# Reading an antibody interface on a response regulator receiver domain

The starting design is an antibody Fv set against a response regulator receiver domain-containing protein from Actinomycetes. All structures and outcomes here are computed, and none has been measured.

Target sequence: MATVLIVEDDPLIASFIQKALVRRGHDVEWVQTGKAALDRIDKTGVDLQLLDLGLPDIDGLDVLRQLKERGDQTPVIVITSRSDPVDRSKAESFGVKAYLTKPFPLADLFALVDAAL

Starting design: VH: EVQLLESGGGVVQPGGSLRLSCAASGFTFSEYVMNWVRQAPGRGLEWVSAIITRGGNTYYADSVKGRFTISRDNSKNTLYLQMNSLRAEDTAVYYCAKENFDPNSWYPDFNIKYWGQGTLVTVSS VL: DIVMTQSPLSLPVTPGEPASISCRSSQSLVDRGGITYLDWYLQKPGQSPQLLIYLVSNRASGVPDRFSGSGSGTDFTLKISRVEAEDVGVYYCMQNLQLTYTFGQGTRLEIK

Residues are numbered sequentially along each chain. The heavy-chain CDR-H3 loop covers a hydrophobic patch around target Phe16 and Leu106. Heavy-chain Glu99 and Glu31 form salt bridges with target Arg23 and Arg24, respectively, while light-chain CDR-L1 reaches target Ser15, Lys19 and Trp30. Each trial is compared with the parent sequence, the best design up to that point.

## CDR-H3 and its surroundings

Problem: What happens when trial 1 changes heavy-chain asparagine 57 to tyrosine, proline 103 to glutamate and proline 108 to arginine?

Solution: Predicted affinity falls sharply, and no reliable pose emerges. In the parent sequence, heavy-chain Pro103 makes backbone hydrogen bonds with target Leu106 and Ala107, Pro108 rests on target Phe16, and Asn57 grazes target Met1. Replacing rigid prolines with charges may unsettle the loop, though no mutation is isolated.

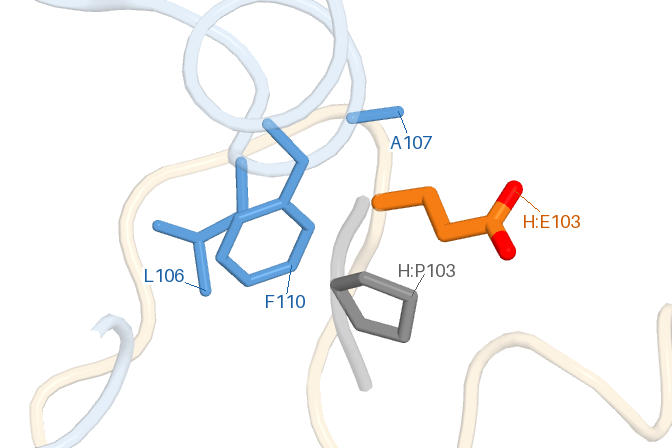
Heavy-chain proline 103 to glutamate near target Leu106, Ala107 and Phe110, with the old side chain gray, the new one orange and target residues blue. Throughout, dashed lines are the polar contacts of just the one model drawn; some don't hold up in repeat predictions, and the text doesn't count them.

Problem: How does trial 2 fare with heavy-chain proline 103 to leucine and tyrosine 107 to glutamate, plus light-chain glycine 33 to arginine?

Solution: It underperforms badly in silico, without a dependable pose. Heavy-chain Tyr107 and light-chain Gly33 originally only brush the target, so their new charges may clash, or the loop may miss its proline.

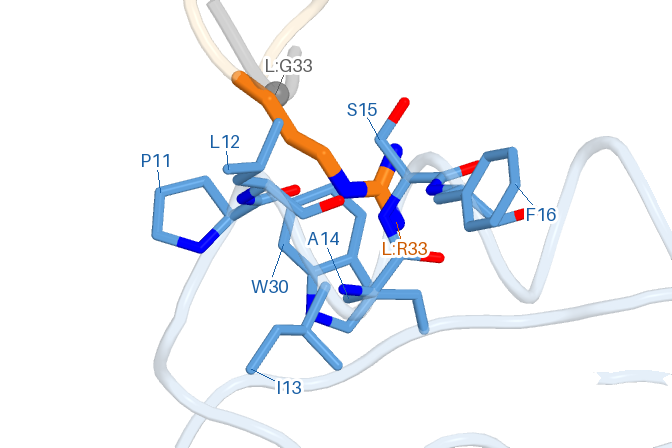
Light-chain glycine 33 to arginine, overlaid on the parent sequence's pose, near target Pro11, Leu12 and Ser15.

## CDR-L1 and the heavy-chain contacts

Problem: Trial 3 combines heavy-chain glutamate 31 to methionine with light-chain aspartate 31 to serine and arginine 32 to histidine. What follows?

Solution: Predicted affinity is lower. Neutral methionine cannot keep the salt bridge to target Arg24. The serine still hydrogen-bonds to target Ser15 but leaves Lys19, and the histidine lies against target Trp30 without arginine's hydrogen bond to its backbone. These polar losses probably outweigh new CDR-H3 contacts.

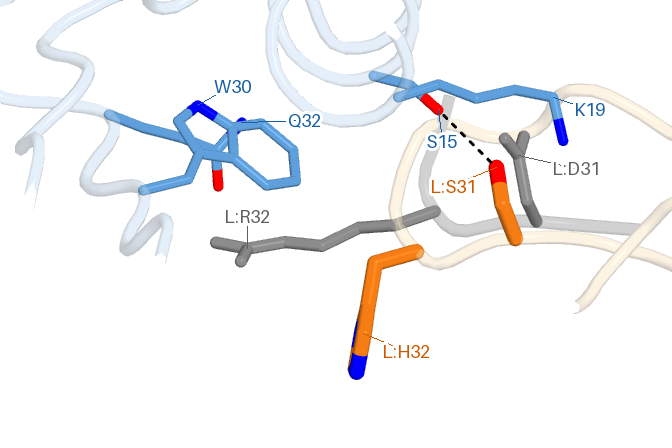
Light-chain aspartate 31 to serine and arginine 32 to histidine, near target Ser15, Lys19 and Trp30.

Problem: What comes of trial 4, with heavy-chain isoleucine 52 to leucine and serine 105 to threonine, plus light-chain glycine 33 to tyrosine?

Solution: The combination is computed to be unfavorable. The leucine keeps contact with target Arg23, and the threonine remains peripheral. The tyrosine spreads over target Pro11, Ser15 and Trp30, apparently displacing light-chain Arg32 from Trp30. Heavy-chain Thr53 also loses its backbone-to-backbone bond with target Arg23.

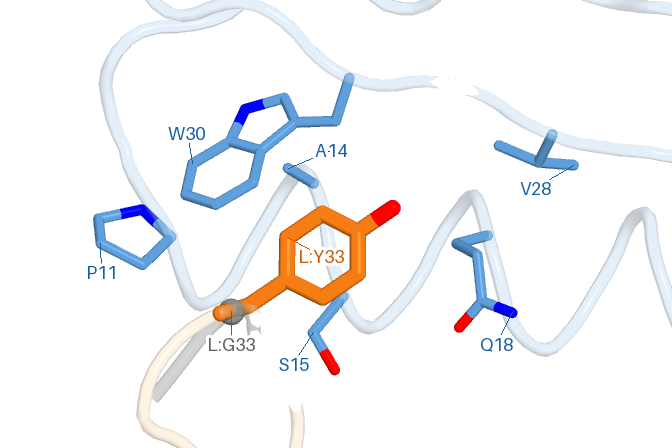
Light-chain glycine 33 to tyrosine near target Pro11, Ser15 and Trp30, with the old binder overlaid on the new pose.

Problem: Where does trial 5 land with heavy-chain tryptophan 106 to phenylalanine and phenylalanine 110 to aspartate, plus light-chain arginine 32 to tyrosine?

Solution: Predicted affinity drops steeply, and the pose becomes uncertain. The original tryptophan covers target Ile13, Phe16, Ile17 and Phe104, and the original phenylalanine lies across target Phe16, Lys19 and Arg23. Shrinking both plausibly sacrifices buried surface, while the arginine's grip on target Trp30 is disturbed too.

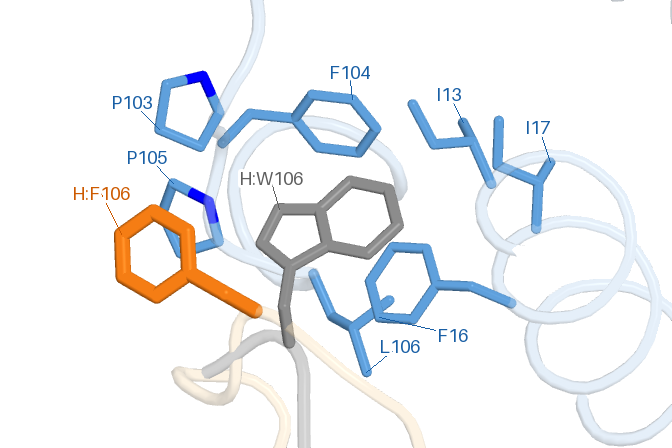
Heavy-chain tryptophan 106 to phenylalanine near target Ile13, Phe16, Ile17 and Phe104.

## CDR-H2 and the central patch

Problem: What do heavy-chain asparagine 57 to lysine and tyrosine 107 to phenylalanine do in trial 6?

Solution: The pair outperforms the parent sequence in silico and is carried forward. Where asparagine only skims target Met1, the long, positive lysine forms a salt bridge with target Asp27. The phenylalanine, lacking tyrosine's hydroxyl, settles against nonpolar target Leu12 and Phe16. Either could explain the gain.

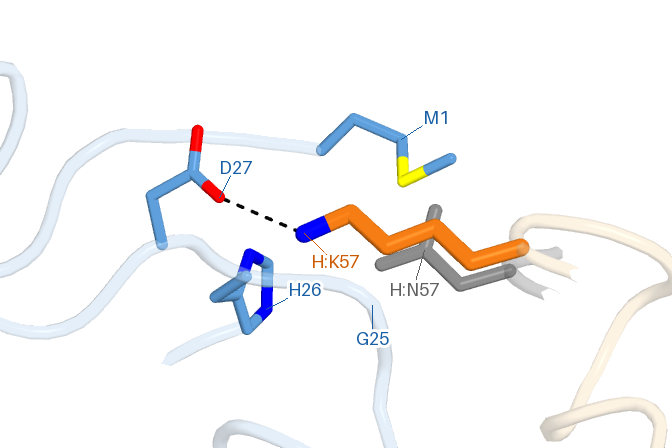
Heavy-chain asparagine 57 to lysine near target Met1, Gly25 and Asp27.

Problem: Trial 7 makes heavy-chain lysine 57 to serine, glutamate 99 to tryptophan and proline 108 to phenylalanine. What results?

Solution: Predicted affinity is far lower, and no pose can be trusted. The mutations remove the charges paired with target Asp27 and Arg23, along with a proline touching target Phe16 and Leu106. Any of these losses might be responsible.

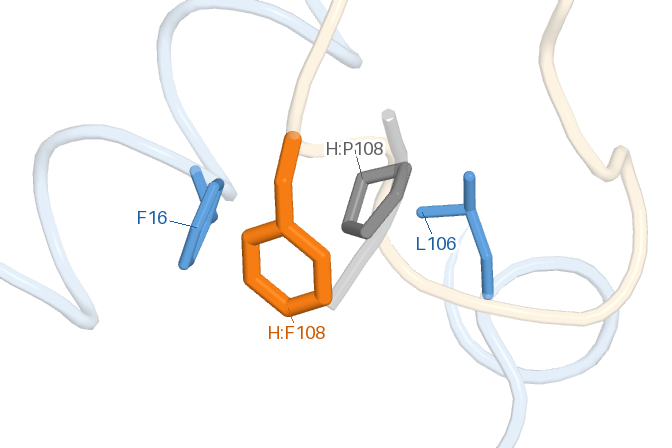
Heavy-chain proline 108 to phenylalanine, overlaid on the parent sequence's pose, near target Phe16 and Leu106.

Problem: How about trial 8, with heavy-chain isoleucine 52 to aspartate and threonine 53 to alanine, plus light-chain tyrosine 37 to tryptophan?

Solution: Predicted affinity rises, and all three join the parent sequence. The aspartate stays against target Gly25 and the tryptophan against target Lys19. Alanine gives up threonine's extra hydrogen bond but keeps the backbone-to-backbone one with target Arg23. The gain may come from neighbors, as heavy-chain Lys57, light-chain Asp31 and light-chain Leu99 now meet target Met1, Lys19 and Arg23, respectively.

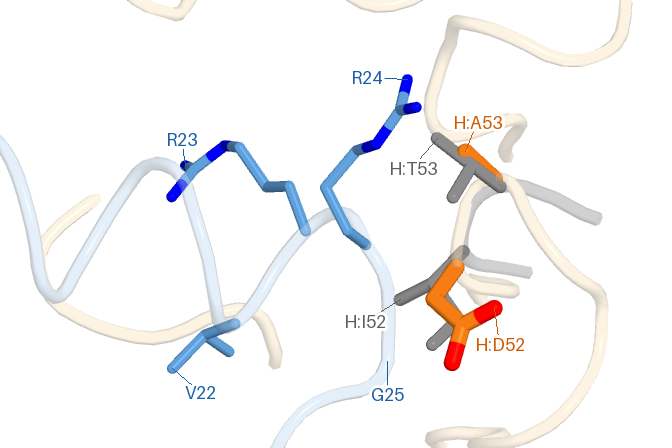
Heavy-chain isoleucine 52 to aspartate and threonine 53 to alanine, near target Arg23, Arg24 and Gly25.

Problem: What is the effect of heavy-chain alanine 53 to leucine, proline 103 to leucine and phenylalanine 110 to lysine in trial 9?

Solution: The set is computed to be strongly unfavorable, with no credible pose. The alanine and proline both supply backbone hydrogen bonds, which leucines might disrupt. The lysine puts positive charge where a ring lay against target Lys19 and Arg23, suggesting repulsion.

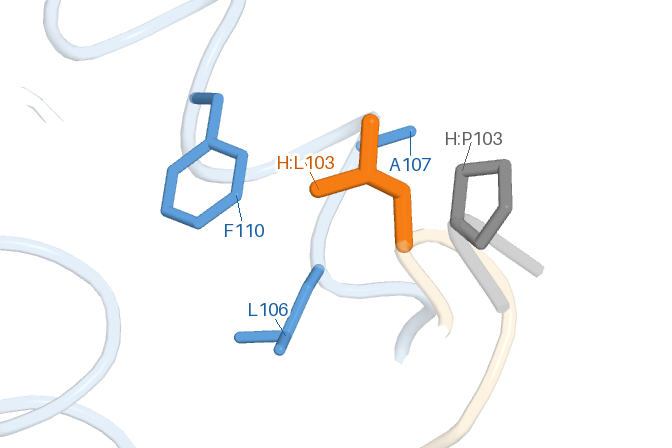
Heavy-chain proline 103 to leucine near target Leu106, Ala107 and Phe110.

## The light-chain loops and the CDR-H3 flank

Problem: Trial 10 makes light-chain arginine 32 to serine and glycine 33 to aspartate. Which way does it go?

Solution: Predicted affinity falls a long way. The aspartate gains a hydrogen bond to target Ser15, but the short serine abandons target Trp30. Heavy-chain Glu31 also loses its salt bridge to target Arg24, hinting at a wider shift.

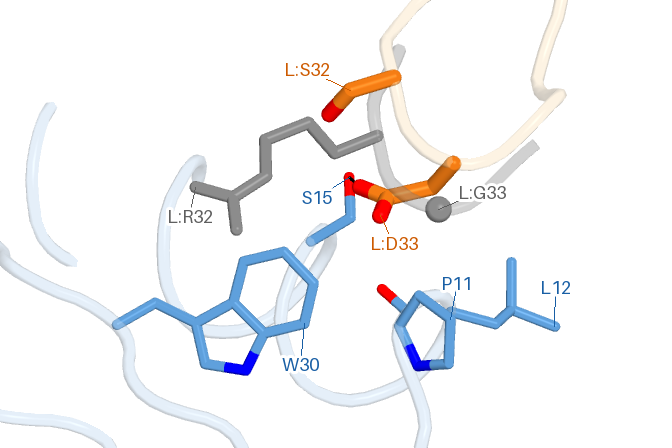
Light-chain arginine 32 to serine and glycine 33 to aspartate, near target Pro11, Ser15 and Trp30.

Problem: What does trial 11 yield with heavy-chain phenylalanine 101 to tyrosine and asparagine 111 to lysine, plus light-chain leucine 99 to methionine?

Solution: Predicted affinity is higher, so the parent sequence takes all three. The tyrosine retains target Leu106 and Phe110, the methionine retains target Arg23, and the lysine, like the asparagine, makes no lasting contact. Heavy-chain Asp52 gains target Arg24 while CDR-H3 sheds some packing. The contacts do not clearly explain the improvement.

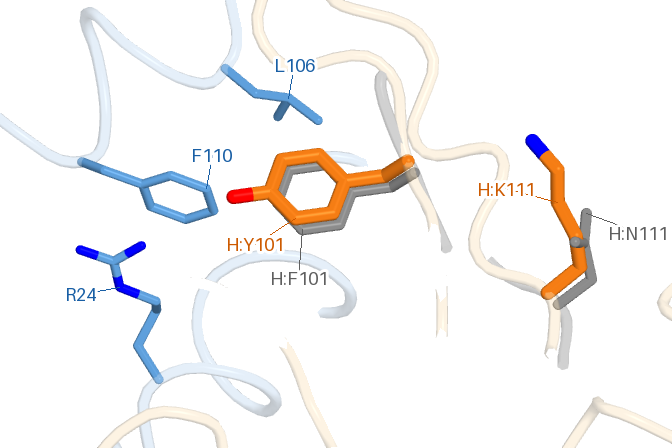
Heavy-chain phenylalanine 101 to tyrosine and asparagine 111 to lysine, with target Arg24, Leu106 and Phe110.

## Around the target's arginine pair

Problem: How do heavy-chain arginine 54 to aspartate and phenylalanine 110 to tyrosine perform in trial 12?

Solution: They underperform in silico. Although heavy-chain Arg54 sits near the like charge of target Arg24, it packs against that residue and forms a salt bridge with target Asp114. Aspartate loses both interactions, which is the likelier cost, since the tyrosine preserves contact with target Lys19, Ala20 and Arg23.

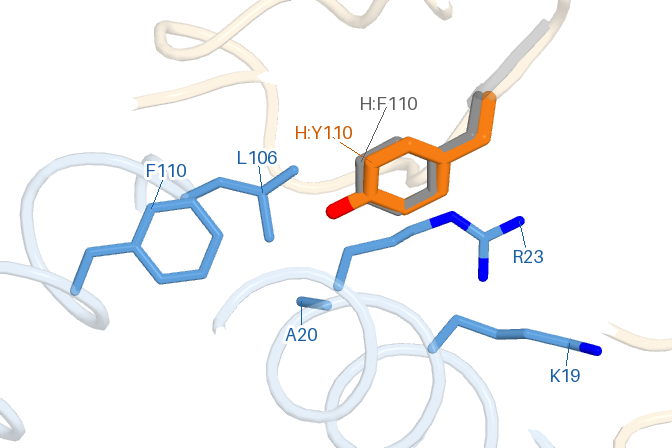
Heavy-chain phenylalanine 110 to tyrosine near target Lys19, Ala20 and Arg23.

Problem: And trial 13, with heavy-chain arginine 54 to isoleucine and light-chain isoleucine 35 to phenylalanine?

Solution: Predicted affinity falls. The new isoleucine touches target Gly25 but cannot pair with target Asp114, and heavy-chain Glu31 and Asp52 let go of target Arg24. The phenylalanine keeps target Leu12 but loses Phe16. Arginine 54 may help organize this charged cluster.

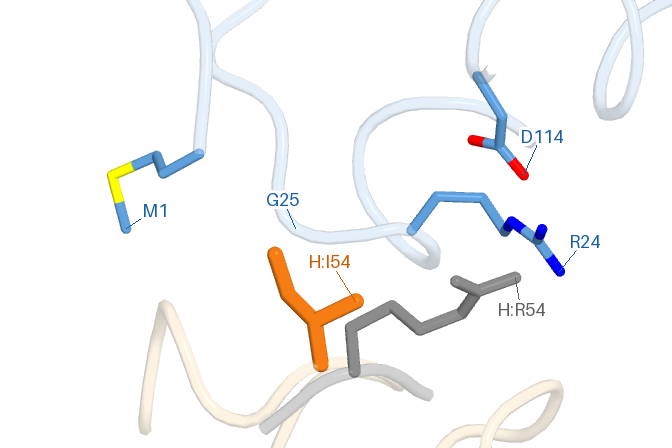
Heavy-chain arginine 54 to isoleucine near target Arg24, Gly25 and Asp114.

Problem: What happens in trial 14, with heavy-chain aspartate 52 to asparagine and aspartate 102 to leucine?

Solution: The pair is computed to be unfavorable. Asparagine keeps target Gly25 but loses Arg24, while position 102 still only grazes target Leu106. Negative charge may suit this arginine-rich surface, though neither mutation is tested alone.

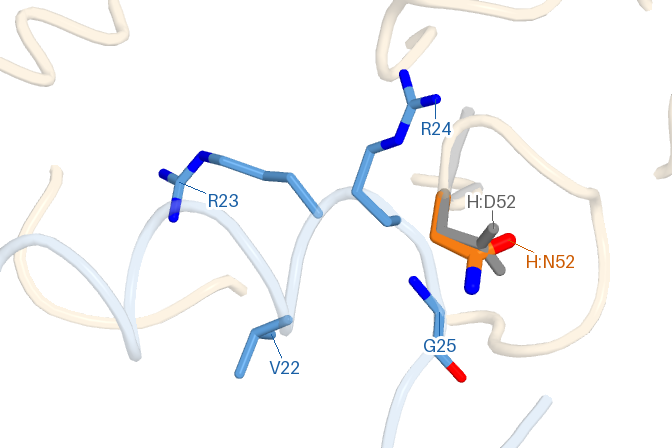
Heavy-chain aspartate 52 to asparagine near target Arg23, Arg24 and Gly25.

## The whole interface

The best design comes from trial 11 and carries the mutations of trials 6, 8 and 11. It far outperforms the starting design in silico, with a confidently modelled interface.

Final design: VH: EVQLLESGGGVVQPGGSLRLSCAASGFTFSEYVMNWVRQAPGRGLEWVSAIDARGGKTYYADSVKGRFTISRDNSKNTLYLQMNSLRAEDTAVYYCAKENYDPNSWFPDFKIKYWGQGTLVTVSS VL: DIVMTQSPLSLPVTPGEPASISCRSSQSLVDRGGITWLDWYLQKPGQSPQLLIYLVSNRASGVPDRFSGSGSGTDFTLKISRVEAEDVGVYYCMQNLQMTYTFGQGTRLEIK

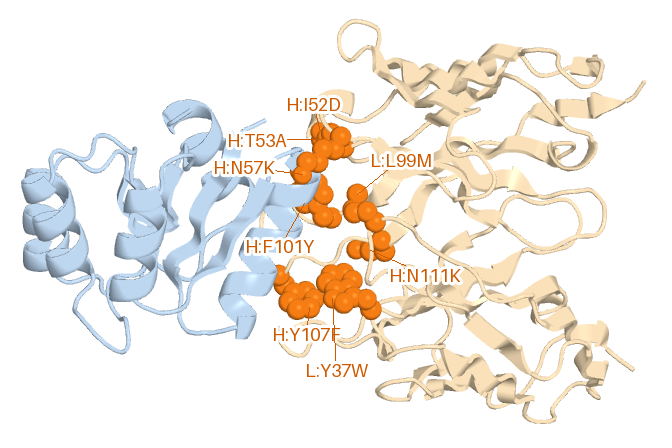
The final complex, with the target pale blue, the binder pale orange and side chains that differ from the start as orange spheres.

Because mutations come in groups, preferences at single positions remain inferences. Over the hydrophobic patch around target Phe16 and Leu106, and the neighboring Lys19 and Arg23, the predictions favor heavy-chain aromatics at 101, 106, 107 and 110, with prolines at 103 and 108.

Around target Arg23 and Arg24, they favor acidic heavy-chain residues at 31, 52 and 99 and an intact backbone bond from Ala53. Heavy-chain Arg54 and Lys57 supply long, positive partners for target Asp114 and Asp27.

On the light chain, they favor Asp31 by target Ser15, Arg32 on target Trp30, Trp37 against target Lys19 and a glycine at 33. They disfavor replacing the CDR-H3 prolines, putting charges in place of its aromatic rings, and trading established salt bridges for nonpolar bulk.